Student: The target is HypA, a hydrogenase maturation nickel metallochaperone from Thermoplasmata. Its site combines the N-terminal loop with nearby helices and loops.

Target sequence: MYRIPKEEEIRGVLYKVLRRHGSFSSLSKLRHAILEELKKINEEYTVSIKRTRIIAARAGFVKVDVKKKHGKKKFEKCPVCGGKLREIKNLSLLGKEVVVGYKCELCKYKGKIYEVPVRYSFHLTK

Starting minibinder: GPLDVFEEEGLTDDEIADKIKKQLDKQKSKKSMIKLVEIMLKYPNLSDKIKLWLEDVLDFLRQ

A model of the two together, with the target as the first chain:
């Protein structure tokens, strides 16, 4: 049988691994470190990359840095924390409002319409 | 029914997750577990915590 950890369990382990390692250069490395710690308690623990990212981004003690590349992808929710995105608009030469980017209402994420996150790094803020 | 857990008053998200796990443990097959989780994910007004937890369950079941 599998075991999906509760958010508080993930947050506790997240703090522990960040204190130990200082930072993680990728989401995959962060998830692996978290799972390694959780599996000391129960080998059946598993957690997705998406859930790891969102919990880390919302934890309050984690700074998330995002590397972006040029790309076209529409996001329904913040690609960092999963929060609601707000459109950033500007006036075109024709006087019409056009969407030029997105800003997250929950975290500090801000991106242009042709920017796509390609790598996340995670640091202890304190 | 299977969605009654979302309509009970006074349950914490952790209590809801525990009840869902018990429902999943009673399923006879992985396919019926997947169908149940898919139905639950369509329920309106799920908390972020429950939605993310259910998505992790679904990801595991679909491996």
């Amino acid at each position: 049988m599998y075991r999906i950890p509760k958010e508080e369990e993930i947050r506790g382990v997240l703090y522990k691994v960040l204190r130990r390692h200082g930072s993680f250069s990728s989401l995959s490395k962060l998830r692996h470190a978290i799972l390694e710690e959780l599996k000391k308690i129960n080998e059946e623990y598993t957690v997705s990359i998406k859930r790891t990212r969102i919990i880390a981004a919302r934890a309050g003690f984690v700074k998330v840095d995002v590397k972006k590349k040029h790309g076209k992808k529409k996001f329904e929710k913040c690609p960092v924390c999963g929060g609601k995105l707000r459109e950033i608009k500007n006036l075109s030469l024709l006087g019409k409002e056009v969407v030029v980017g997105y800003k997250c209402e929950l975290c500090k994420y801000k991106g242009k319409i042709y920017e796509v996150p390609v790598r996340y790094s995670f640091h202890l803020t304190k | 029914g299977p969605l009654d857990v979302f309509e009970e008053e006074g349950l914490t998200d952790d209590e809801i997750a525990d009840k869902i796990k018990k429902q999943l443990d009673k399923q006879k097959s992985k396919k019926s577990m997947i169908k149940l989780v898919e139905i639950m994910l369509k329920y309106p007004n799920l908390s972020d915590k429950i939605k993310l937890w259910l998505e992790d369950v679904l990801d595991f079941l679909r491996q």

How do they meet?

Tutor: Mainly through the binder's fourth helix, with help from its second. Every structure and effect on binding here is a computed prediction, not a measurement.

Student: Quick check on D14N/K21Q: gain, loss, or wash?

Tutor: A predicted gain, so both edits carry forward. Binder Asn14 still rests against target Lys6. Binder Lys21 only grazes target Tyr2, whereas Gln21 hydrogen-bonds to it and meets target Arg3. Binder Asp25 and Lys49 gain salt bridges to target Arg3 and Glu8. Removing a positive charge near that arginine may help, though neither edit is isolated.

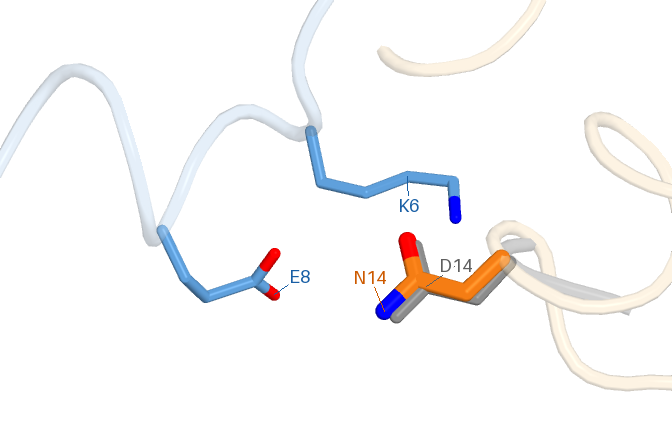
D14N, with the old side chain gray, the new one orange, and target Lys6 and Glu8 blue. Dashes in these pictures mark polar contacts in a single prediction; the text counts only contacts that most of the models share.

Student: How does E55D/D56S/F60I change affinity?

Tutor: It is predicted to fall sharply. Binder Asp55 and Ile60 preserve their predecessors' contacts, but Ser56 loses the salt bridge to target Arg51, the hydrogen bond to the target's Ser48 backbone and the packing against its Ile4. Serine is plausibly too small and lacks the needed charge.

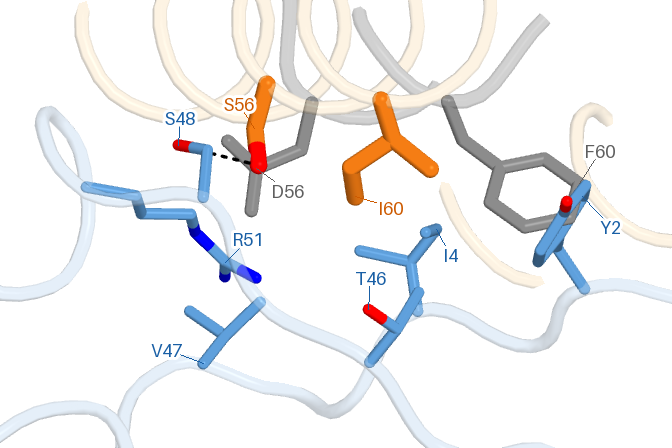
D56S/F60I with target Tyr2, Thr46, Ser48 and Arg51.

Student: Does K49D/L52F/W53A/R62Q outperform the best design so far?

Tutor: No, it is predicted to underperform. Binder Asp49 swaps a salt bridge with target Glu8 for one with Arg51, and faces the like charge of target Glu7. Binder Ala53 loses tryptophan's packing and backbone hydrogen bond at target Ile4. Either could outweigh binder Phe52's added contact with target Lys50.

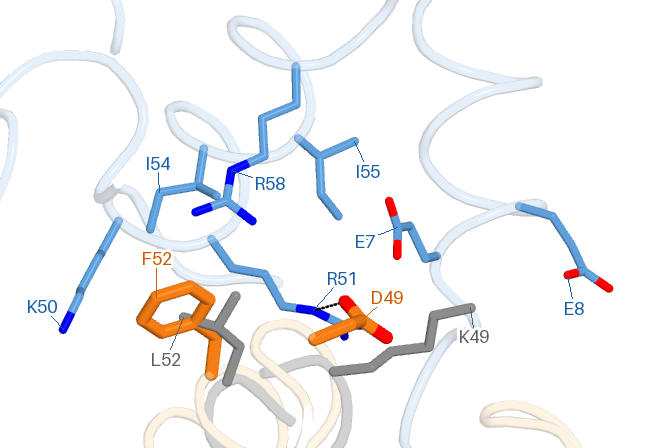
K49D/L52F with target Glu7, Glu8, Lys50 and Ile54.

Student: Does W53Y/D59L/F60I make the binder stickier?

Tutor: No, less sticky as modelled. Binder Tyr53 still lies against target Ile4 but loses the hydrogen bond to its backbone, suggesting tryptophan's geometry matters. Binder Ile60 keeps phenylalanine's partners, while Val57 loses touch with target Tyr2.

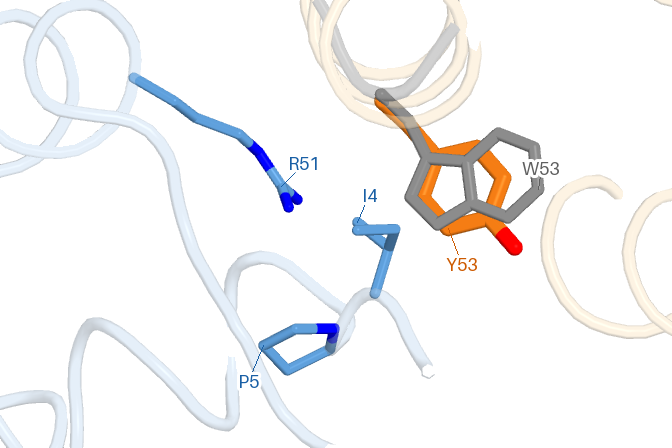
W53Y with target Ile4, Pro5 and Arg51.

Student: N14D/K49D/F60D: gain, loss, or wash?

Tutor: A large predicted loss, with no reliable placement of the binder. Judging from the old contacts, binder Asp49 would face target Glu7 and Glu8, and Asp60 would put a charge where a ring meets target Tyr2.

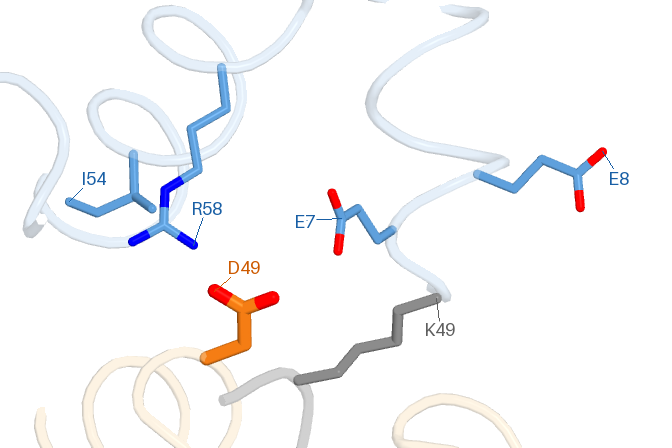
K49D with target Glu7 and Glu8.

Student: What does D25L/M33L/K49D/L52V do to affinity?

Tutor: Expected affinity drops steeply, and the new contacts are uncertain. The edits remove the binder charges paired with target Arg3 and Glu8 and shorten the side chain against target Ile54. Any of these could contribute.

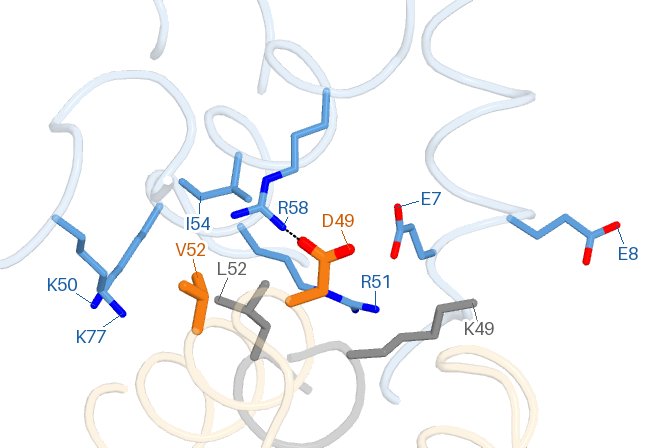
K49D/L52V with target Glu7, Glu8 and Ile54.

Student: Does E9Y/W53V/F60E beat the best design so far?

Tutor: No, it is predicted to do far worse, and no dependable complex emerges. Binder Glu9 has no steady partner, so the likelier cause is losing the binder's Trp53 and Phe60 rings, which cover target Ile4, Tyr2 and Thr46.

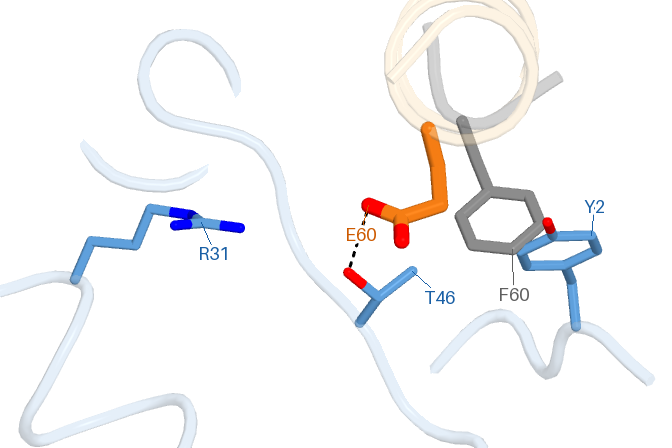
F60E with target Tyr2, Arg31 and Thr46.

Student: Is D18E/M33Y/D59S stickier?

Tutor: No, less sticky by prediction. Binder Glu18 keeps the salt bridge to target Lys6, and Tyr33 reaches target Met1. However, binder Asn14, Lys49 and Val57 lose target Lys6, Glu8 and Tyr2 respectively, which suggests a disturbed fit.

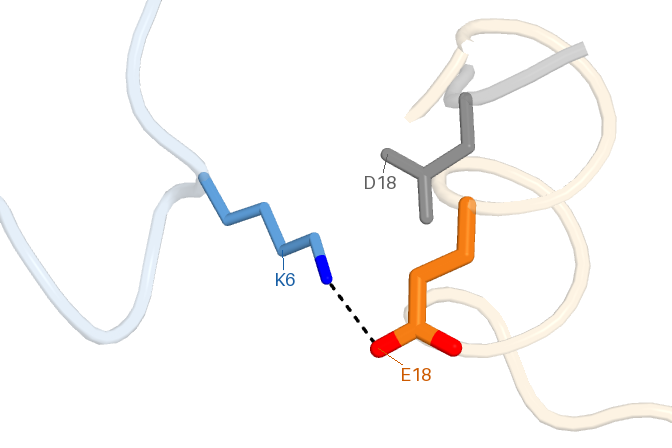
D18E with target Lys6.

Student: Quick check on N14D/Q23L/K51R/F60H: gain, loss, or wash?

Tutor: A computed gain, and all four edits carry forward. Binder Asp14 still touches target Lys6, and His60 keeps a ring against target Tyr2 and Thr46. Binder Lys51 sits near target Lys77, whereas its arginine replacement, like binder Leu23, has no steady contact. Reduced repulsion is possible, but the contacts don't settle the cause.

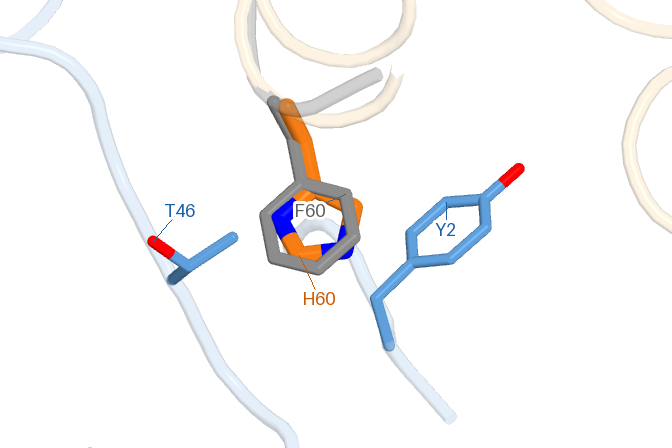
F60H with target Tyr2 and Thr46.

Student: How does D25L/E55R/D59N/L61I change affinity?

Tutor: It is predicted to drop greatly, leaving the binder's position unresolved. Binder Asp25 and Glu55 pair with target Arg3 and Lys50. Leucine cannot make the first salt bridge, and arginine would presumably turn the second into repulsion.

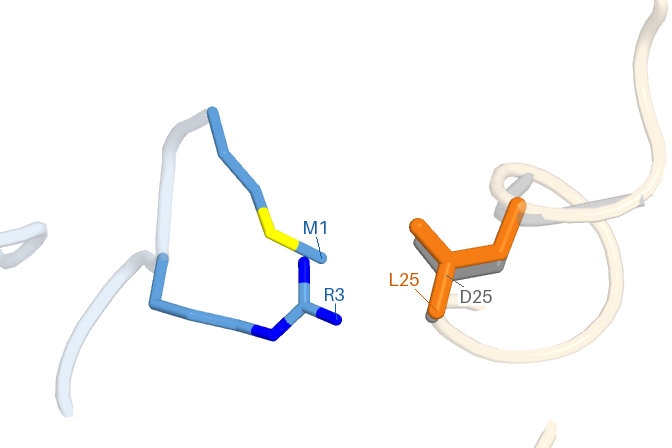
D25L laid onto the earlier design's pose, with target Met1 and Arg3.

Student: Does D18K/W53V/H60D outperform the best design so far?

Tutor: No, it falls far behind in prediction, without a trustworthy arrangement. Binder Lys18 would probably repel target Lys6, which aspartate attracts, and the other edits strip away the rings against target Ile4 and Tyr2.

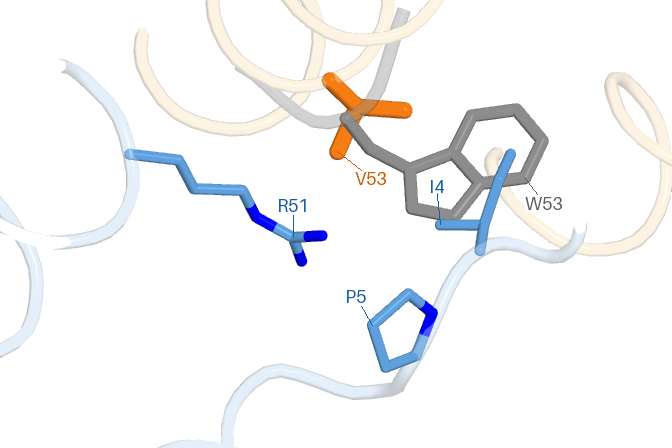
W53V with target Ile4, Pro5 and Arg51.

Student: Does D4E/L23K/D25S/W53V make it stickier?

Tutor: No, far less sticky as modelled, with no clear docking. Binder Asp4 and Leu23 lack steady target contacts, so suspicion falls on losing Asp25's salt bridge to target Arg3 and Trp53's hold on target Ile4.

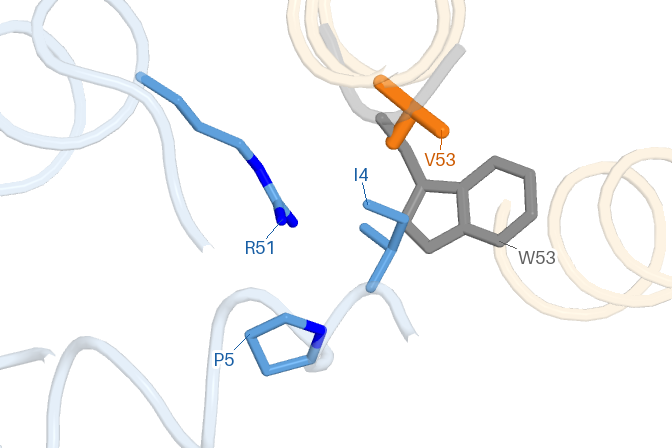
W53V beside target Ile4, Pro5 and Arg51.

Student: D18E/K26E: gain, loss, or wash?

Tutor: A large predicted loss, with no reliable complex, and the old contacts don't explain it. Binder Lys26 has no steady partner, and Glu18 can still pair with target Lys6 in the earlier variant. Both variants containing D18E lose, but neither isolates it.

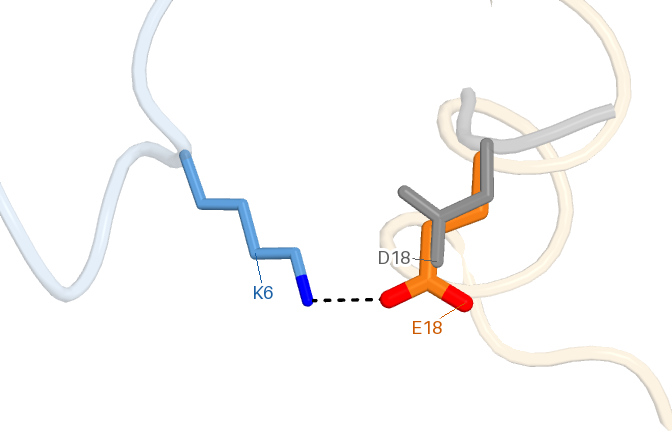
D18E beside target Lys6.

Student: What happens to affinity with H60R/L61K?

Tutor: It is expected to fall a long way, and the binder cannot be placed with confidence. Binder His60 and Leu61 both lie against target Tyr2. Two flexible, positive side chains probably suit that aromatic patch poorly.

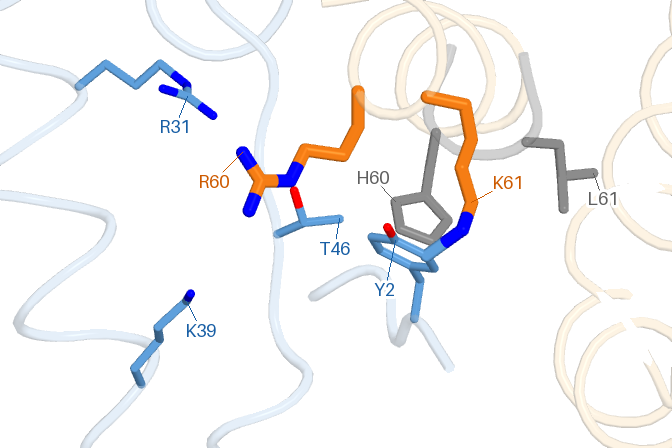
H60R/L61K with target Tyr2, Arg31, Lys39 and Thr46.

Student: Does D18W/L24V/D25W beat the best design so far?

Tutor: No, its predicted binding is much weaker and its geometry uncertain. Binder Asp18 and Asp25 tie the second helix to target Lys6 and Arg3. Tryptophans cannot supply those salt bridges, and their bulk may crowd the loop.

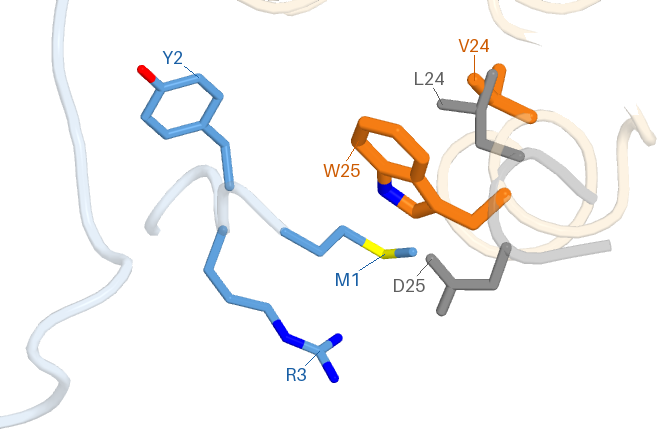
L24V/D25W with target Met1, Tyr2 and Arg3.

Student: Is E8D/Q21K/D25S/H60D stickier?

Tutor: No, it is computed to be far less sticky, with no settled placement. Binder Gln21 and Asp25 both meet target Arg3, so adding a positive charge and removing a negative one probably hurts there. The ring against target Tyr2 also goes.

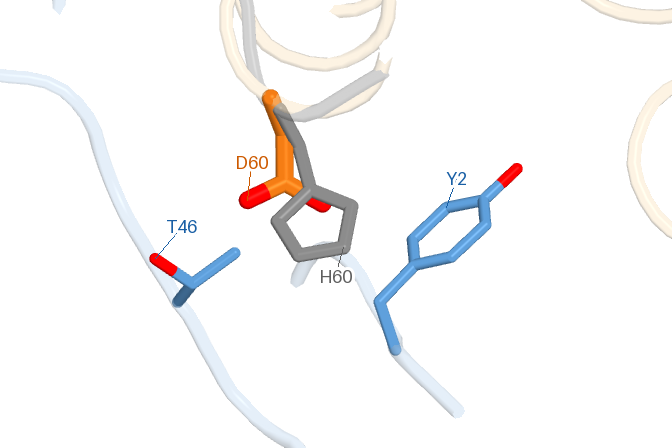
H60D laid onto the earlier design's pose, with target Tyr2 and Thr46.

Student: L24P/D56I/V57A/L61V: gain, loss, or wash?

Tutor: A heavy predicted loss, with the new contacts unknown. Isoleucine cannot reproduce binder Asp56's polar bonds to target Ser48 and Arg51. Binder Ala57 and Val61 offer less surface to target Tyr2, and proline may distort the second helix.

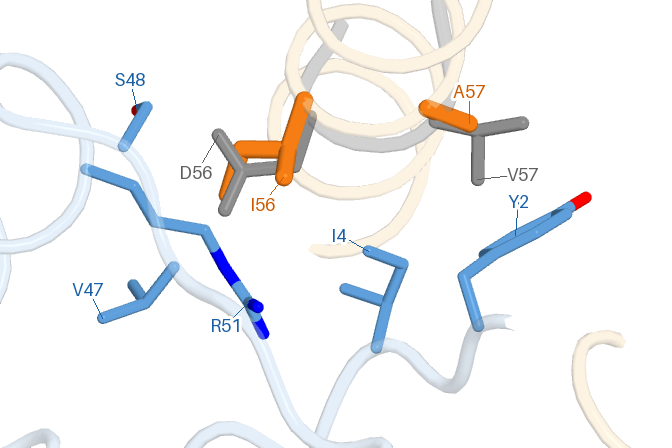
D56I/V57A laid onto the earlier design's pose, with target Tyr2, Ile4, Ser48 and Arg51.

Student: How does D25W/R51W/W53I/D56Y change affinity?

Tutor: Modelled affinity falls sharply, and no convincing complex appears. The binder gives up the aspartates paired with target Arg3 and Arg51, along with the tryptophan bonded to the backbone of target Ile4. Neutral bulk seems a poor substitute.

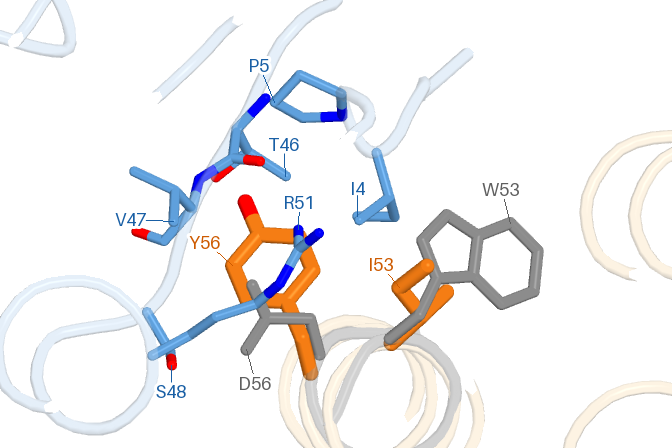
W53I/D56Y laid onto the earlier design's pose, with target Ile4, Ser48 and Arg51.

Student: Does D14N/A17I/H60F outperform the best design so far?

Tutor: Yes, by a large predicted margin, and all three edits stay. Binder Asn14 keeps its contact with target Lys6 and adds a hydrogen bond to target Glu8, which regains its salt bridge with binder Lys49. Binder Ile17 only brushes target Lys6, as alanine does, and Phe60 has histidine's partners. A neutral amide may suit the nearby glutamate, but the reverse edits at binder positions 14 and 60 also belong to an improved variant, so no single edit earns the credit.

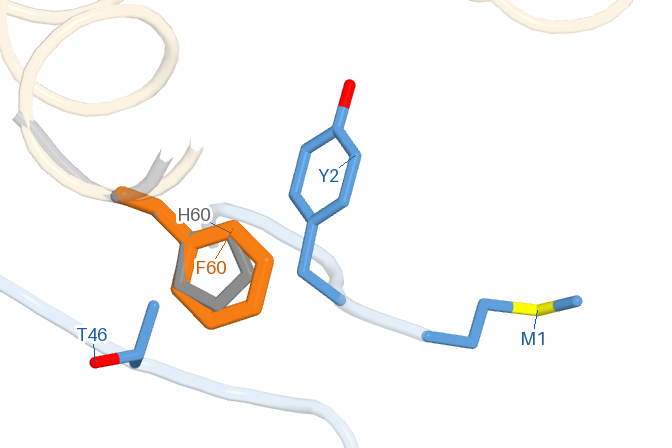
H60F with target Met1, Tyr2 and Thr46.

Student: Which variant ranks highest overall?

Tutor: That one. It differs from the start by D14N/A17I/K21Q/Q23L/K51R and is predicted to bind far better, with a confidently modelled interface.

Final sequence: GPLDVFEEEGLTDNEIIDKIQKLLDKQKSKKSMIKLVEIMLKYPNLSDKIRLWLEDVLDFLRQ

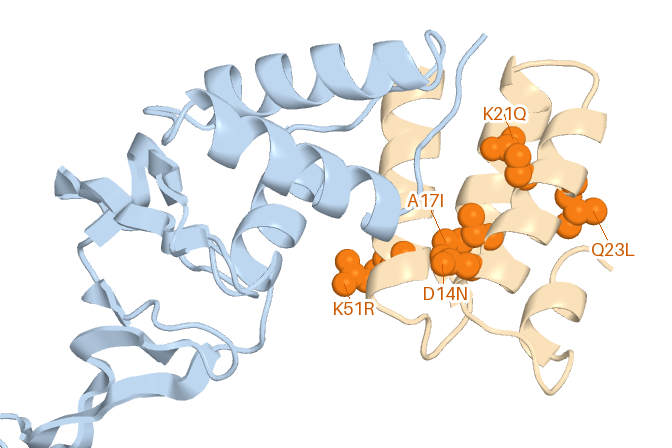
The whole final complex, with the target pale blue, the binder pale orange, and side chains that differ from the start as orange spheres.

Student: So what does this target want from a binder?

Tutor: The predictions favor a packed core surrounded by matched charges, though edits always come in groups, so individual roles are inferred. At the centre, they favor binder Trp53 against target Ile4 and its backbone, and binder Asp56 bonding to target Ser48 and Arg51. Around target Tyr2, they favor the binder's nonpolar Val57 and Leu61, with a phenylalanine or histidine ring at position 60. Binder Leu52 covers target Ile54.

At the rim, they favor acids at binder positions 18, 25, 48 and 55, facing target Lys6, Arg3, Arg58 and Lys50. The target's acidic Glu8 pairs instead with binder Lys49 and Asn14, and neutral binder Gln21 sits beside target Arg3. They disfavor removing or reversing those paired charges, replacing binder Trp53 or Asp56, and putting an acid or arginine at binder position 60.